Scientist: The target is a LexA family protein from Succinivibrio, possibly just one domain: MSLFLLSESTEIELIQGPLNEQDLNLFLSVKSPYTYMFRMKSDEMNDYGIFCNDIIVCRRDLAVEDGDIIIMAVNGKFLLRKFIDGREPYLLSDDRKIELAGKDIELFGVVAGIIRKGNRTINFKKKSKSK

The starting antibody Fv, numbered sequentially along each chain, is: VH: QVQLQESGAELVRPGASVKLSCKASGYTSITYTMNWVKQRPGQGLEWIGNILMFIGDANYNQKFKDKATLTVDKSSNTAYIQLSSPTSEDSAVYYCTRNSLKGDYWGQGTTLTVSA VL: DIQLTQSPALMSASPGEKVTMTCSASSSSRQFYWYQQKPRSSPKPWIYLISYLASGVPARFSGSGSGTSYSLTISSMEAEDAATYYCQQRGSGLSTFGGGTKLELK

Predicted structure:
């Protein structure tokens, strides 16, 4: 008789082994003509689980919905924000609420995925660009 | 204020390639999406496709992929639509529009007439 | 592929009447718009994101949506409201227009 009822539930689940063929490019729609990839260049979205140097998979064929993370073009710059719908829609980052009134805003696409390399900082340190 | 100024009306013979333009003003950058929309006389609006002004990538409505070619001139902030082998079915007003979350900005439209 | 069906294609209303027109979509989207077009003019943004009035649009206009069904309502018809109204639904980089509803004054 084994006694294993004291174990907690599994915190992770195996979804694919090396012999199972899942194509992450298909899963993330990377090969679509509507998919663009961005590198996150700031820490303004850390509260939403998005960190500097993350690869952001953006789809331009998706309709934006309340609570989506979106890429937008504002005054010639790309920004990554959370879209909050309501009577007066607005955008969120960690420290900022951006109201839409008076802004020249374009919705560029919806974030469909985030890719982050595992932390190997000891093996690879960020270095200043050599000039 | 953002303004989209389209080229003037065109009268062409069937088969003569035609290129219409849309110049944007009131912008300090080209980081936006420009669309083209067709409207035949007395009919509705049809989205043709769009182009990313800053890199020139275009996406097309499948109906128009063999008819329309979208290009940009970044230095002049100008978008173009070229229509191949025009027929009378291509006689329409062509609008350029710029994406905006609060509804697009619209050009005044360019009337294209393809004579018999 | 998004498909939009507007109805009716043509309608008439007397001054003071309530007007409602509809647009049915094959899928739901928050990026749903209405445009007003008068003869010889470009379409104008009228209602954005289903229910918000564009700048300068009279308060008698309203927009709503439930599931894949969207409507534009005029609480009391006025002469200047005679126009063709188009719905638009889009993904961030794709777009489709409805066939239009022509509203005439009677």
């Amino acid at each position: 008789m084994s006694l294993f009822l004291l174990s907690e539930s599994t915190e992770i689940e195996l979804i694919q082994g090396p012999l199972n063929e899942q194509d992450l490019n298909l899963f993330l729609s990377v090969k679509s003509p509507y998919t663009y990839m961005f590198r996150m260049k700031s820490d303004e979205m850390n509260d939403y689980g998005i960190f500097c140097n993350d690869i952001i998979v953006c789809r331009r064929d998706l309709a934006v919905e309340d609570g989506d993370i979106i890429i937008m073009a504002v005054n010639g710059k790309f920004l990554l924000r959370k879209f909050i719908d309501g009577r007066e829609p607005y955008l969120l980052s960690d420290d900022r609420k951006i109201e839409l009134a008076g802004k020249d805003i374009e919705l560029f696409g919806v974030v469909a995925g985030i890719i982050r390399k595992g932390n190997r900082t000891i093996n690879f340190k960020k270095k200043s660009k050599s000039k | 204020q953002v303004q989209l100024q389209e080229s003037g009306a065109e009268l062409v013979r069937p088969g003569a390639s035609v290129k219409l333009s849309c110049k944007a003003s009131g912008y300090t950058s080209i980081t936006y999406t420009m669309n083209w929309v067709k409207q035949r006389p007395g009919q509705g609006l049809e989205w043709i496709g769009n182009i990313l002004m800053f890199i020139g990538d275009a996406n097309y409505n499948q109906k128009f992929k063999d008819k329309a070619t979208l290009t940009v001139d970044k230095s002049s902030n100008t978008a173009y639509i070229q229509l191949s082998s025009p027929t009378s079915e291509d006689s329409a007003v062509y609008y350029c529009t710029r994406n905006s979350l609060k509804g697009d900005y619209w050009g005044q439209g360019t009337t294209l007439t393809v004579s018999a | 592929d998004i498909q939009l069906t507007q109805s009716p294609a043509l309608m008439s209303a007397s001054p003071g009447e309530k007007v409602t027109m509809t647009c049915s979509a094959s899928s739901s989207s928050r990026q749903f718009y209405w445009y007003q077009q008068k003869p010889r003019s470009s379409p104008k943004p009228w209602i954005y994101l289903i229910s918000y009035l564009a700048s300068g649009v009279p308060a008698r206009f309203s927009g709503s949506g439930s599931g894949t069904s969207y409507s534009l309502t005029i609480s009391s018809m006025e002469a200047e409201d005679a126009a063709t109204y188009y719905c638009q639904q889009r993904g961030s980089g794709l777009s489709t227009f409805g066939g239009g509803t022509k509203l005439e004054l009677k």

Colleague: All the structures and binding effects here come from a prediction model, not from laboratory measurement.

Scientist: Heavy-chain Asn99 rests against the target's Glu106. Does N99S make this binder stickier?

Colleague: No, it's predicted to be less sticky. Serine still meets Glu106, but being shorter, it may fill the space less well. The starting design remains the template.

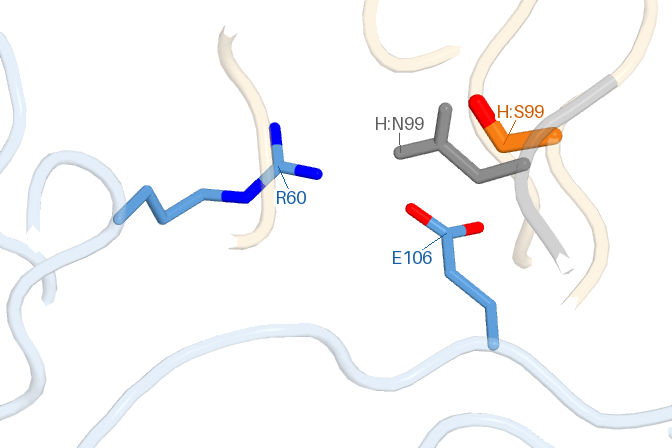
Heavy-chain N99S near target Arg60 and Glu106, with the old side chain gray, the new one orange and target residues blue. Throughout, dashed lines are the polar contacts of just the one model drawn; a bond that most other predictions lack is treated as absent in the text.

Scientist: Heavy-chain Lys102 only grazes the target's Leu100, Ala101 and Gly102. What's the likely effect of K102R?

Colleague: A predicted gain in binding, so this becomes the template. Arginine hydrogen-bonds to the target's Gly102 backbone and lies against that residue and Lys103. Its longer reach and extra hydrogen-bond donors probably suit this loop, although heavy-chain Thr31 loses a hydrogen bond elsewhere.

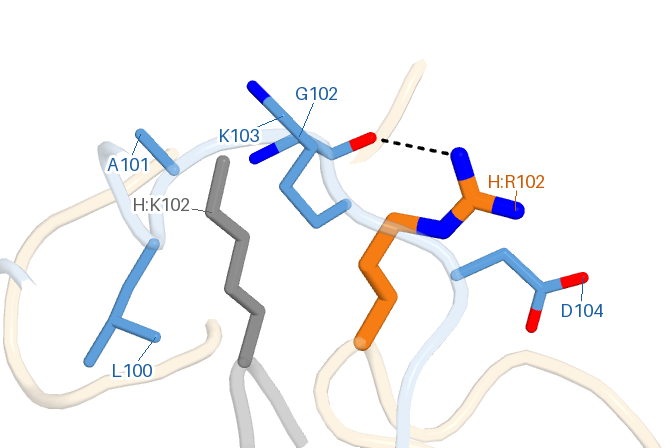
Heavy-chain K102R beside target Leu100 through Asp104.

Scientist: Light-chain Arg30 forms a salt bridge with target Asp85, hydrogen-bonds to the Gly86 backbone and touches Phe83 and Pro89. Would an R30L variant lose grip?

Colleague: Yes, its predicted grip loosens. Leucine keeps only the Phe83 contact. It can mimic arginine's greasy stem but not its charged tip, which probably explains the loss.

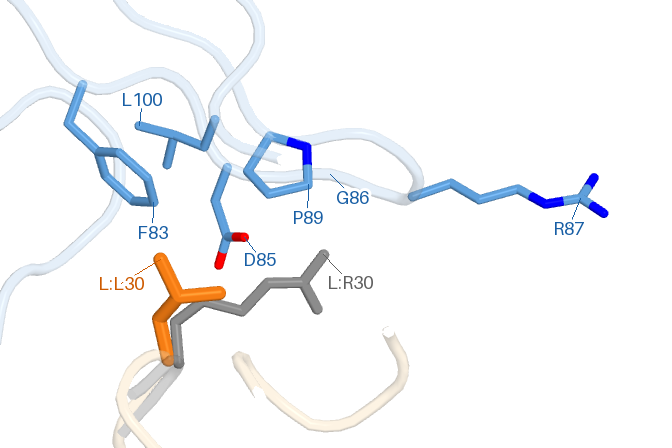
Light-chain R30L with target Phe83, Asp85, Gly86 and Pro89.

Scientist: Light-chain Tyr52 hydrogen-bonds to target Glu88 and touches Ala101. Light-chain Ser92 hydrogen-bonds to target Leu62 and sits against Arg60 and Gly109. Is light-chain R30L/Y52R/S92A likely to strengthen binding?

Colleague: No, predicted binding is far weaker. The binder sits differently: Leu30 lies by the target's Glu65 and Asp85, Arg52 meets Pro89, and Ala92 hardly reaches Leu62. Losing hydrogen bonds and a salt bridge together may let it slip.

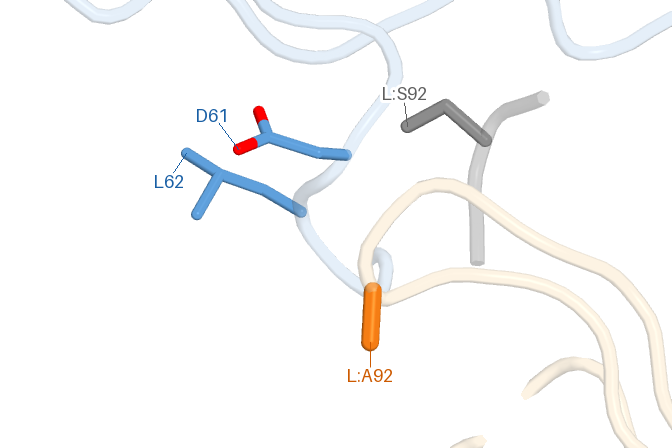
Light-chain S92A near target Asp61 and Leu62, with the old binder laid onto the new pose.

Scientist: Light-chain Ser92 bonds to the target's Leu62 through both backbone and side chain. Does S92N show enhanced affinity over the template?

Colleague: No, computed affinity is diminished. Asparagine still bonds to the Leu62 backbone and touches the target's Phe108 and Gly109, but the backbone-to-backbone bond and the Arg60 contact go. A larger side chain may hold the loop away.

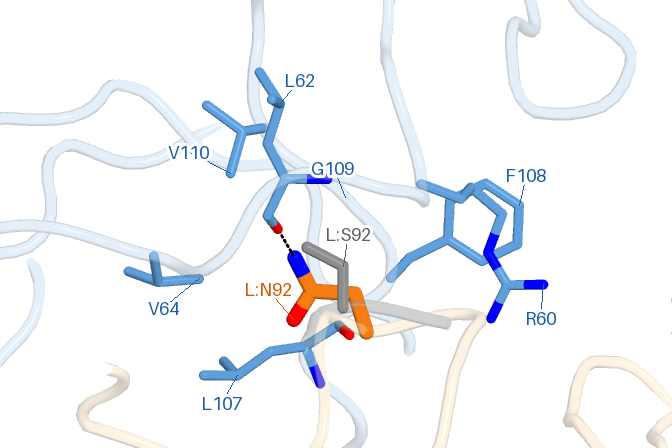
Light-chain S92N among target Arg60, Leu62, Phe108 and Gly109.

Scientist: Take light-chain Y52R/S92A, replacing the partners of target Glu88 and Leu62 while leaving Arg30. Is that stickier?

Colleague: No, it's modelled as less sticky. Arg52 gains a salt bridge with target Glu88 and a bond to the Arg87 backbone, while Ala92 pairs its backbone with Arg60 and Leu62. Those contacts don't explain the loss. It is smaller than with R30L included, which again suggests Arg30 matters.

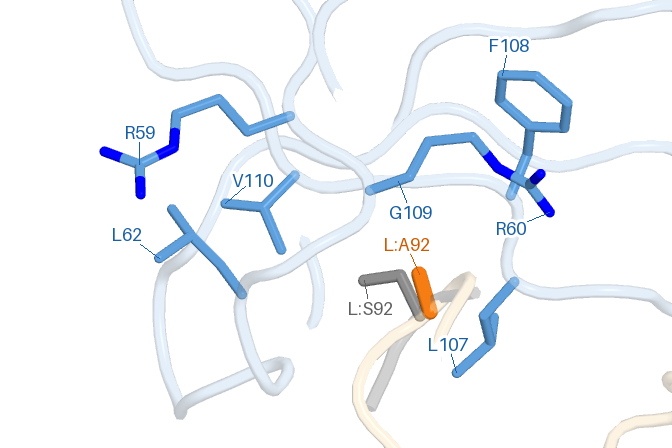
Light-chain S92A with target Arg60, Leu62 and Phe108.

Scientist: Heavy-chain Leu101 nestles among target Leu100, Ile105 and Leu107, pairing backbones with Ile105. Heavy-chain Arg102 bonds to target Gly102. What's the likely effect of L101Y/R102Y?

Colleague: A large predicted loss. Tyr101 keeps the backbone pairing and reaches the target's Phe83 and Pro89, but Tyr102 lacks the Gly102 bond. Heavy-chain Asn99 and light-chain Arg30 and Gln31 also lose contacts, so the rings may crowd their neighbours.

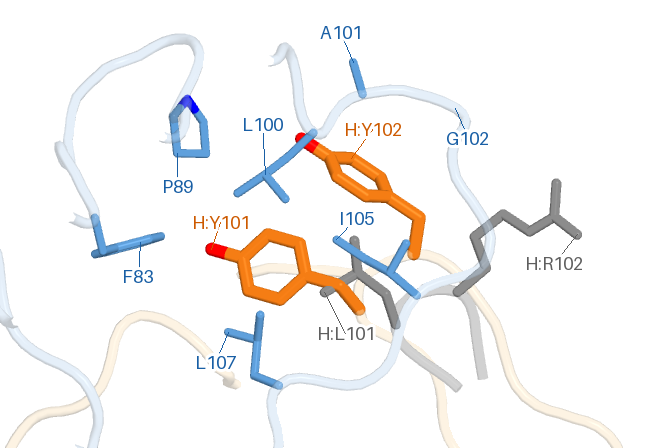
Heavy-chain L101Y/R102Y with target Phe83, Pro89, Leu100, Gly102, Ile105 and Leu107.

Scientist: Heavy-chain Ser100 skims target Asp104 and Ile105, light-chain Ser29 skims Ala63, and light-chain Tyr52 bonds to Glu88. Would heavy-chain S100N with light-chain S29V/Y52R lose grip?

Colleague: Yes, its predicted grip loosens greatly. The model can't place this binder reliably, so there are no new contacts to interpret and no single edit to blame.

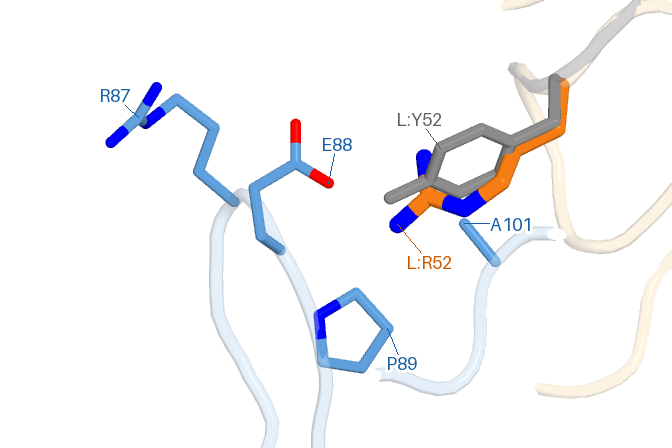
Light-chain Y52R near target Arg87, Glu88, Pro89 and Ala101, with the variant laid onto the earlier design's pose.

Scientist: Heavy-chain Tyr27 has no consistent target contact, and those same two serines make only glancing ones. Is heavy-chain Y27N/S100Y with light-chain S29I likely to strengthen binding?

Colleague: No, it's expected to weaken it sharply, again without a dependable binding position. Tyr27 might support its own loop, or the larger replacements for the serines might not fit, but both are guesses.

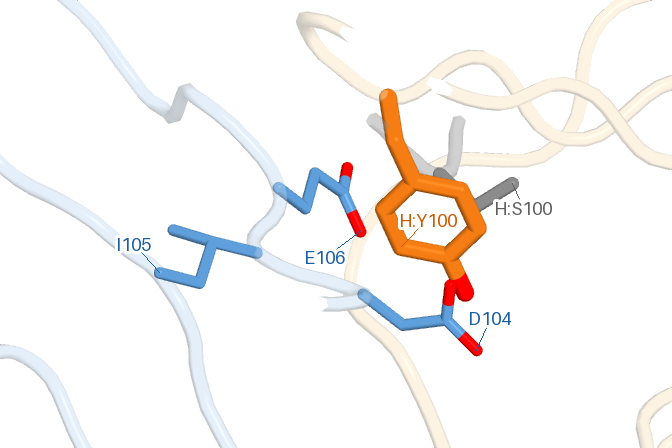
Heavy-chain S100Y beside target Asp104, Ile105 and Glu106.

Scientist: Light-chain Gly91 just brushes target Leu62 and Ala63, next to Ser92 and its bonds to Leu62. Ser29 is near target Ala63. Does light-chain S29V/G91I/S92A show enhanced affinity?

Colleague: Yes, predicted affinity is enhanced, and this becomes the template. Ile91 settles against the target's Asp61, Leu62 and Ala63. Ala92 bonds through its backbone to Arg60 and touches Phe108, while Val29 stays peripheral. Isoleucine plausibly fills space that glycine left empty, though the three edits share the credit.

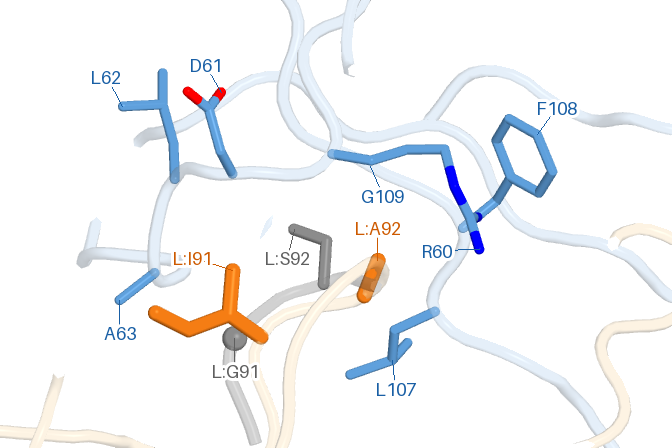
Light-chain G91I/S92A with target Arg60 through Ala63 and Phe108.

Scientist: In this template, light-chain Arg30 touches target Val64, Phe83 and Pro89 and still pairs with Asp85. Does R30L make the binder stickier here?

Colleague: No, it's predicted to be less sticky. Leucine retains Val64 and Phe83 but gives up Pro89 and the salt bridge. Heavy-chain Asn99 gains a hydrogen bond to target Glu106, apparently too little to compensate.

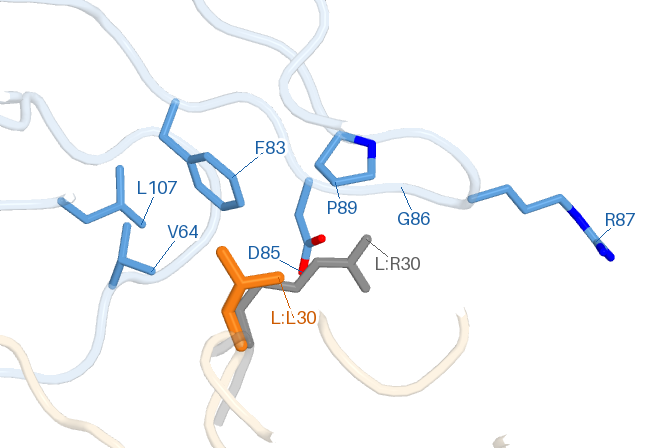
Light-chain R30L with target Val64, Phe83, Asp85 and Pro89.

Scientist: Light-chain Tyr52 now lies against target Pro89 and Ala101, and heavy-chain Ser100 remains at the edge of Asp104 and Ile105. What's the likely effect of heavy-chain S100N with light-chain Y52R?

Colleague: A predicted loss. Asn100 bonds to the target's Ile105 backbone, and Arg52 bonds to the Arg87 backbone and touches Glu88. These new bonds may not repay losing the tyrosine ring's fit against Pro89 and Ala101.

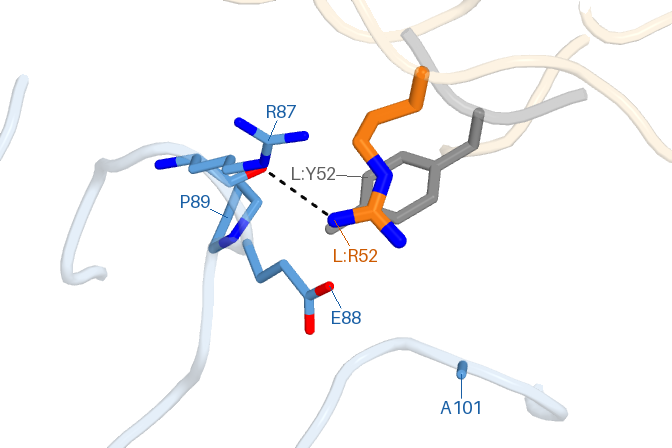
Light-chain Y52R with target Arg87, Glu88, Pro89 and Ala101.

Scientist: On the heavy chain, Asn50 lightly touches target Arg60, Phe54 lies against Phe78 and Phe108, and Asn99 meets Glu106. Would N50K/F54N/N99H lose grip?

Colleague: Yes, the predicted grip is far looser, and the model finds no trustworthy placement. Removing a ring from an aromatic cluster could be costly, as could putting lysine near the positive Arg60, but the causes can't be separated.

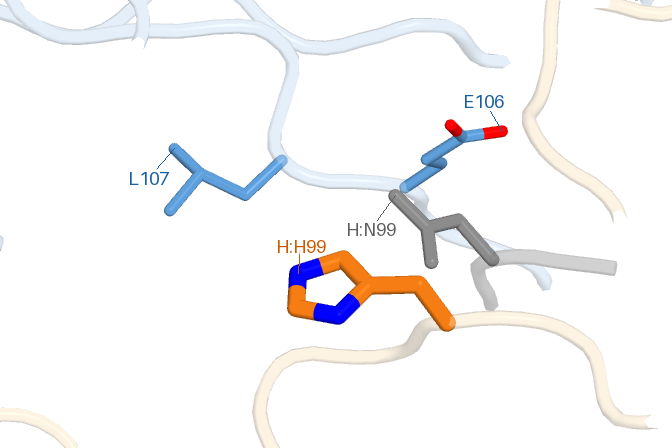
Heavy-chain N99H near target Glu106 and Leu107.

Scientist: Light-chain Gly93 pairs backbones with target Arg60, and heavy-chain Ser100 still skims Asp104 and Ile105. Is heavy-chain S100N with light-chain G93A likely to strengthen binding?

Colleague: Yes, the model predicts so, and both edits enter the template. Ala93 keeps the backbone bond and adds contact with the target's Tyr34 and Arg60, although light-chain Leu94 loses Tyr34 and Ala92 loses Phe108. Asn100 makes only faint contacts. Alanine may fill a small gap and steady the loop, but its effect isn't isolated.

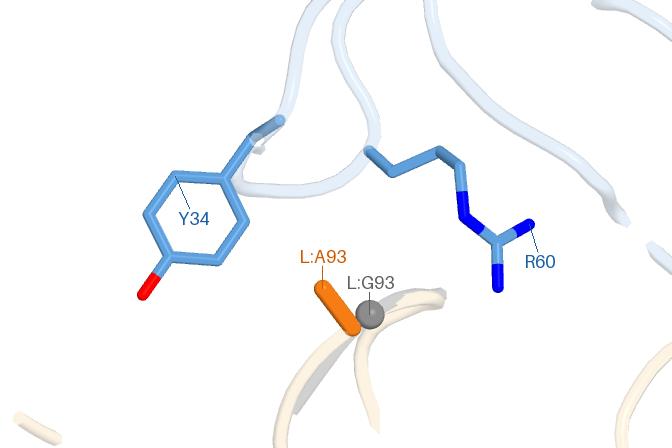
Light-chain G93A with target Tyr34 and Arg60.

Scientist: Light-chain Ser28 has only a passing contact with target Ala63. Does S28E show enhanced affinity?

Colleague: No, computed affinity is comparable, so the template keeps serine. Glutamate scarcely reaches Ala63 either, and probably faces mostly solvent.

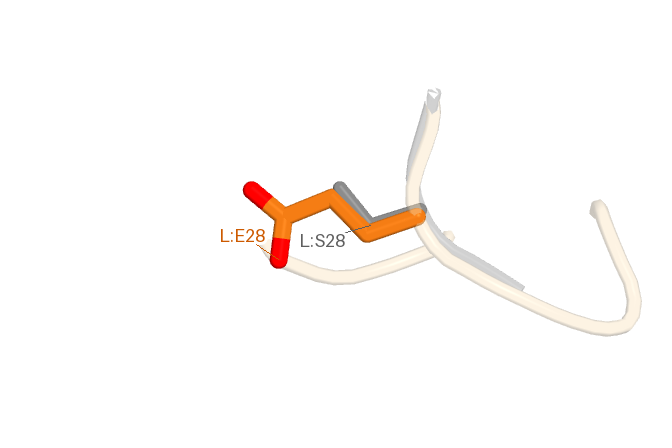
Light-chain S28E, with no target residue close enough to be drawn.

Scientist: Heavy-chain Leu101 sits among target Leu100, Ile105 and Leu107, while light-chain Ala92 and Ala93 both bond to Arg60. Does heavy-chain L101F with light-chain A92T/A93G make the binder stickier?

Colleague: No, it's predicted to be much less sticky. Phe101 keeps leucine's contacts and Thr92 reaches the target's Leu107, Phe108 and Gly109. However, Thr92 and Gly93 both lack the backbone bonds to Arg60, and heavy-chain Arg102 lets go of target Gly102. Those losses probably outweigh the contacts gained here and elsewhere.

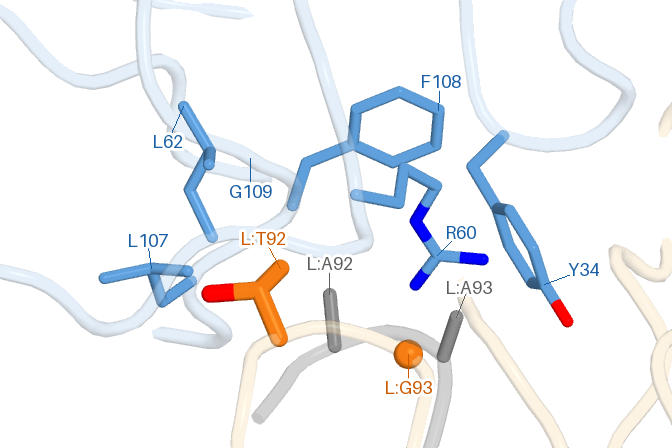
Light-chain A92T/A93G with target Tyr34, Arg60, Leu107 and Phe108.

Scientist: Heavy-chain Tyr32 brushes target Asn75 and Glu106, light-chain Ser51 has no regular partner, and light-chain Tyr52 covers Pro89 and Ala101. What's the likely effect of heavy-chain Y32E with light-chain S51D/Y52V?

Colleague: A large predicted loss. Val52 no longer holds the target, Asp51 hardly reaches Arg87, and Glu32 sits near the like-charged Glu106. Heavy-chain Arg102 trades its bond to target Gly102 for a salt bridge with Glu88. Lost ring contacts and charge repulsion could both contribute.

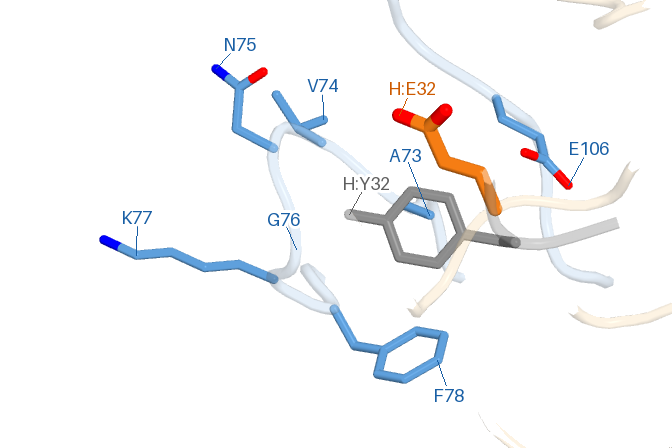
Heavy-chain Y32E near target Asn75, Phe78 and Glu106.

Scientist: Which design is best overall?

Colleague: The one carrying heavy-chain S100N/K102R and light-chain S29V/G91I/S92A/G93A. It has a confidently modelled interface and is predicted to bind far better than the start: VH: QVQLQESGAELVRPGASVKLSCKASGYTSITYTMNWVKQRPGQGLEWIGNILMFIGDANYNQKFKDKATLTVDKSSNTAYIQLSSPTSEDSAVYYCTRNNLRGDYWGQGTTLTVSA VL: DIQLTQSPALMSASPGEKVTMTCSASSSVRQFYWYQQKPRSSPKPWIYLISYLASGVPARFSGSGSGTSYSLTISSMEAEDAATYYCQQRIAALSTFGGGTKLELK

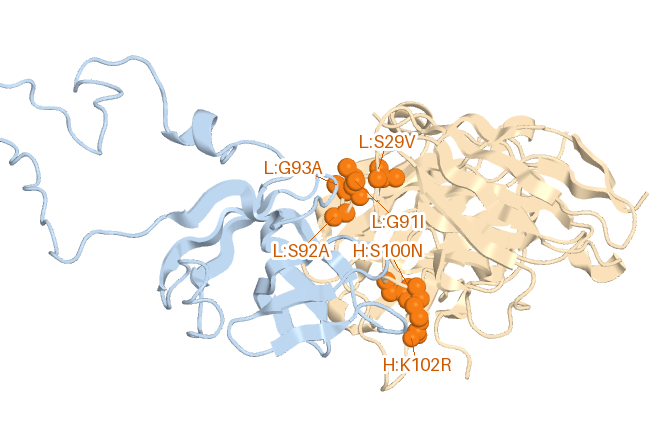
The final complex, with the target pale blue, the binder pale orange and side chains that differ from the start as orange spheres.

Scientist: So what does this target want from a binder?

Colleague: The predictions favor arginine at two positions: heavy-chain 102, bonding to the target's Gly102 backbone, and light-chain 30, pairing with Asp85. On the heavy chain, they retain Leu101 in the hydrophobic patch of target Leu100, Ile105 and Leu107, Phe54 against Phe78 and Phe108, and Asn99 beside Glu106. Heavy-chain Thr33 and Asp57, never edited, supply hydrogen bonds to Arg60, Glu106 and Tyr36.

On the light chain, they favor a ring at 52 over target Pro89 and Ala101, isoleucine at 91 against Asp61 through Ala63, and small residues at 92 and 93 whose backbones can bond to Arg60. That evidence comes mostly from combined edits.

They disfavor leucine at light-chain 30, serine at heavy-chain 99 and asparagine at light-chain 92. Every design that replaces light-chain Tyr52 or puts a ring at heavy-chain 101 also fares worse, though always alongside other edits. Extra contacts seem a poor trade when they cost the existing backbone hydrogen bonds.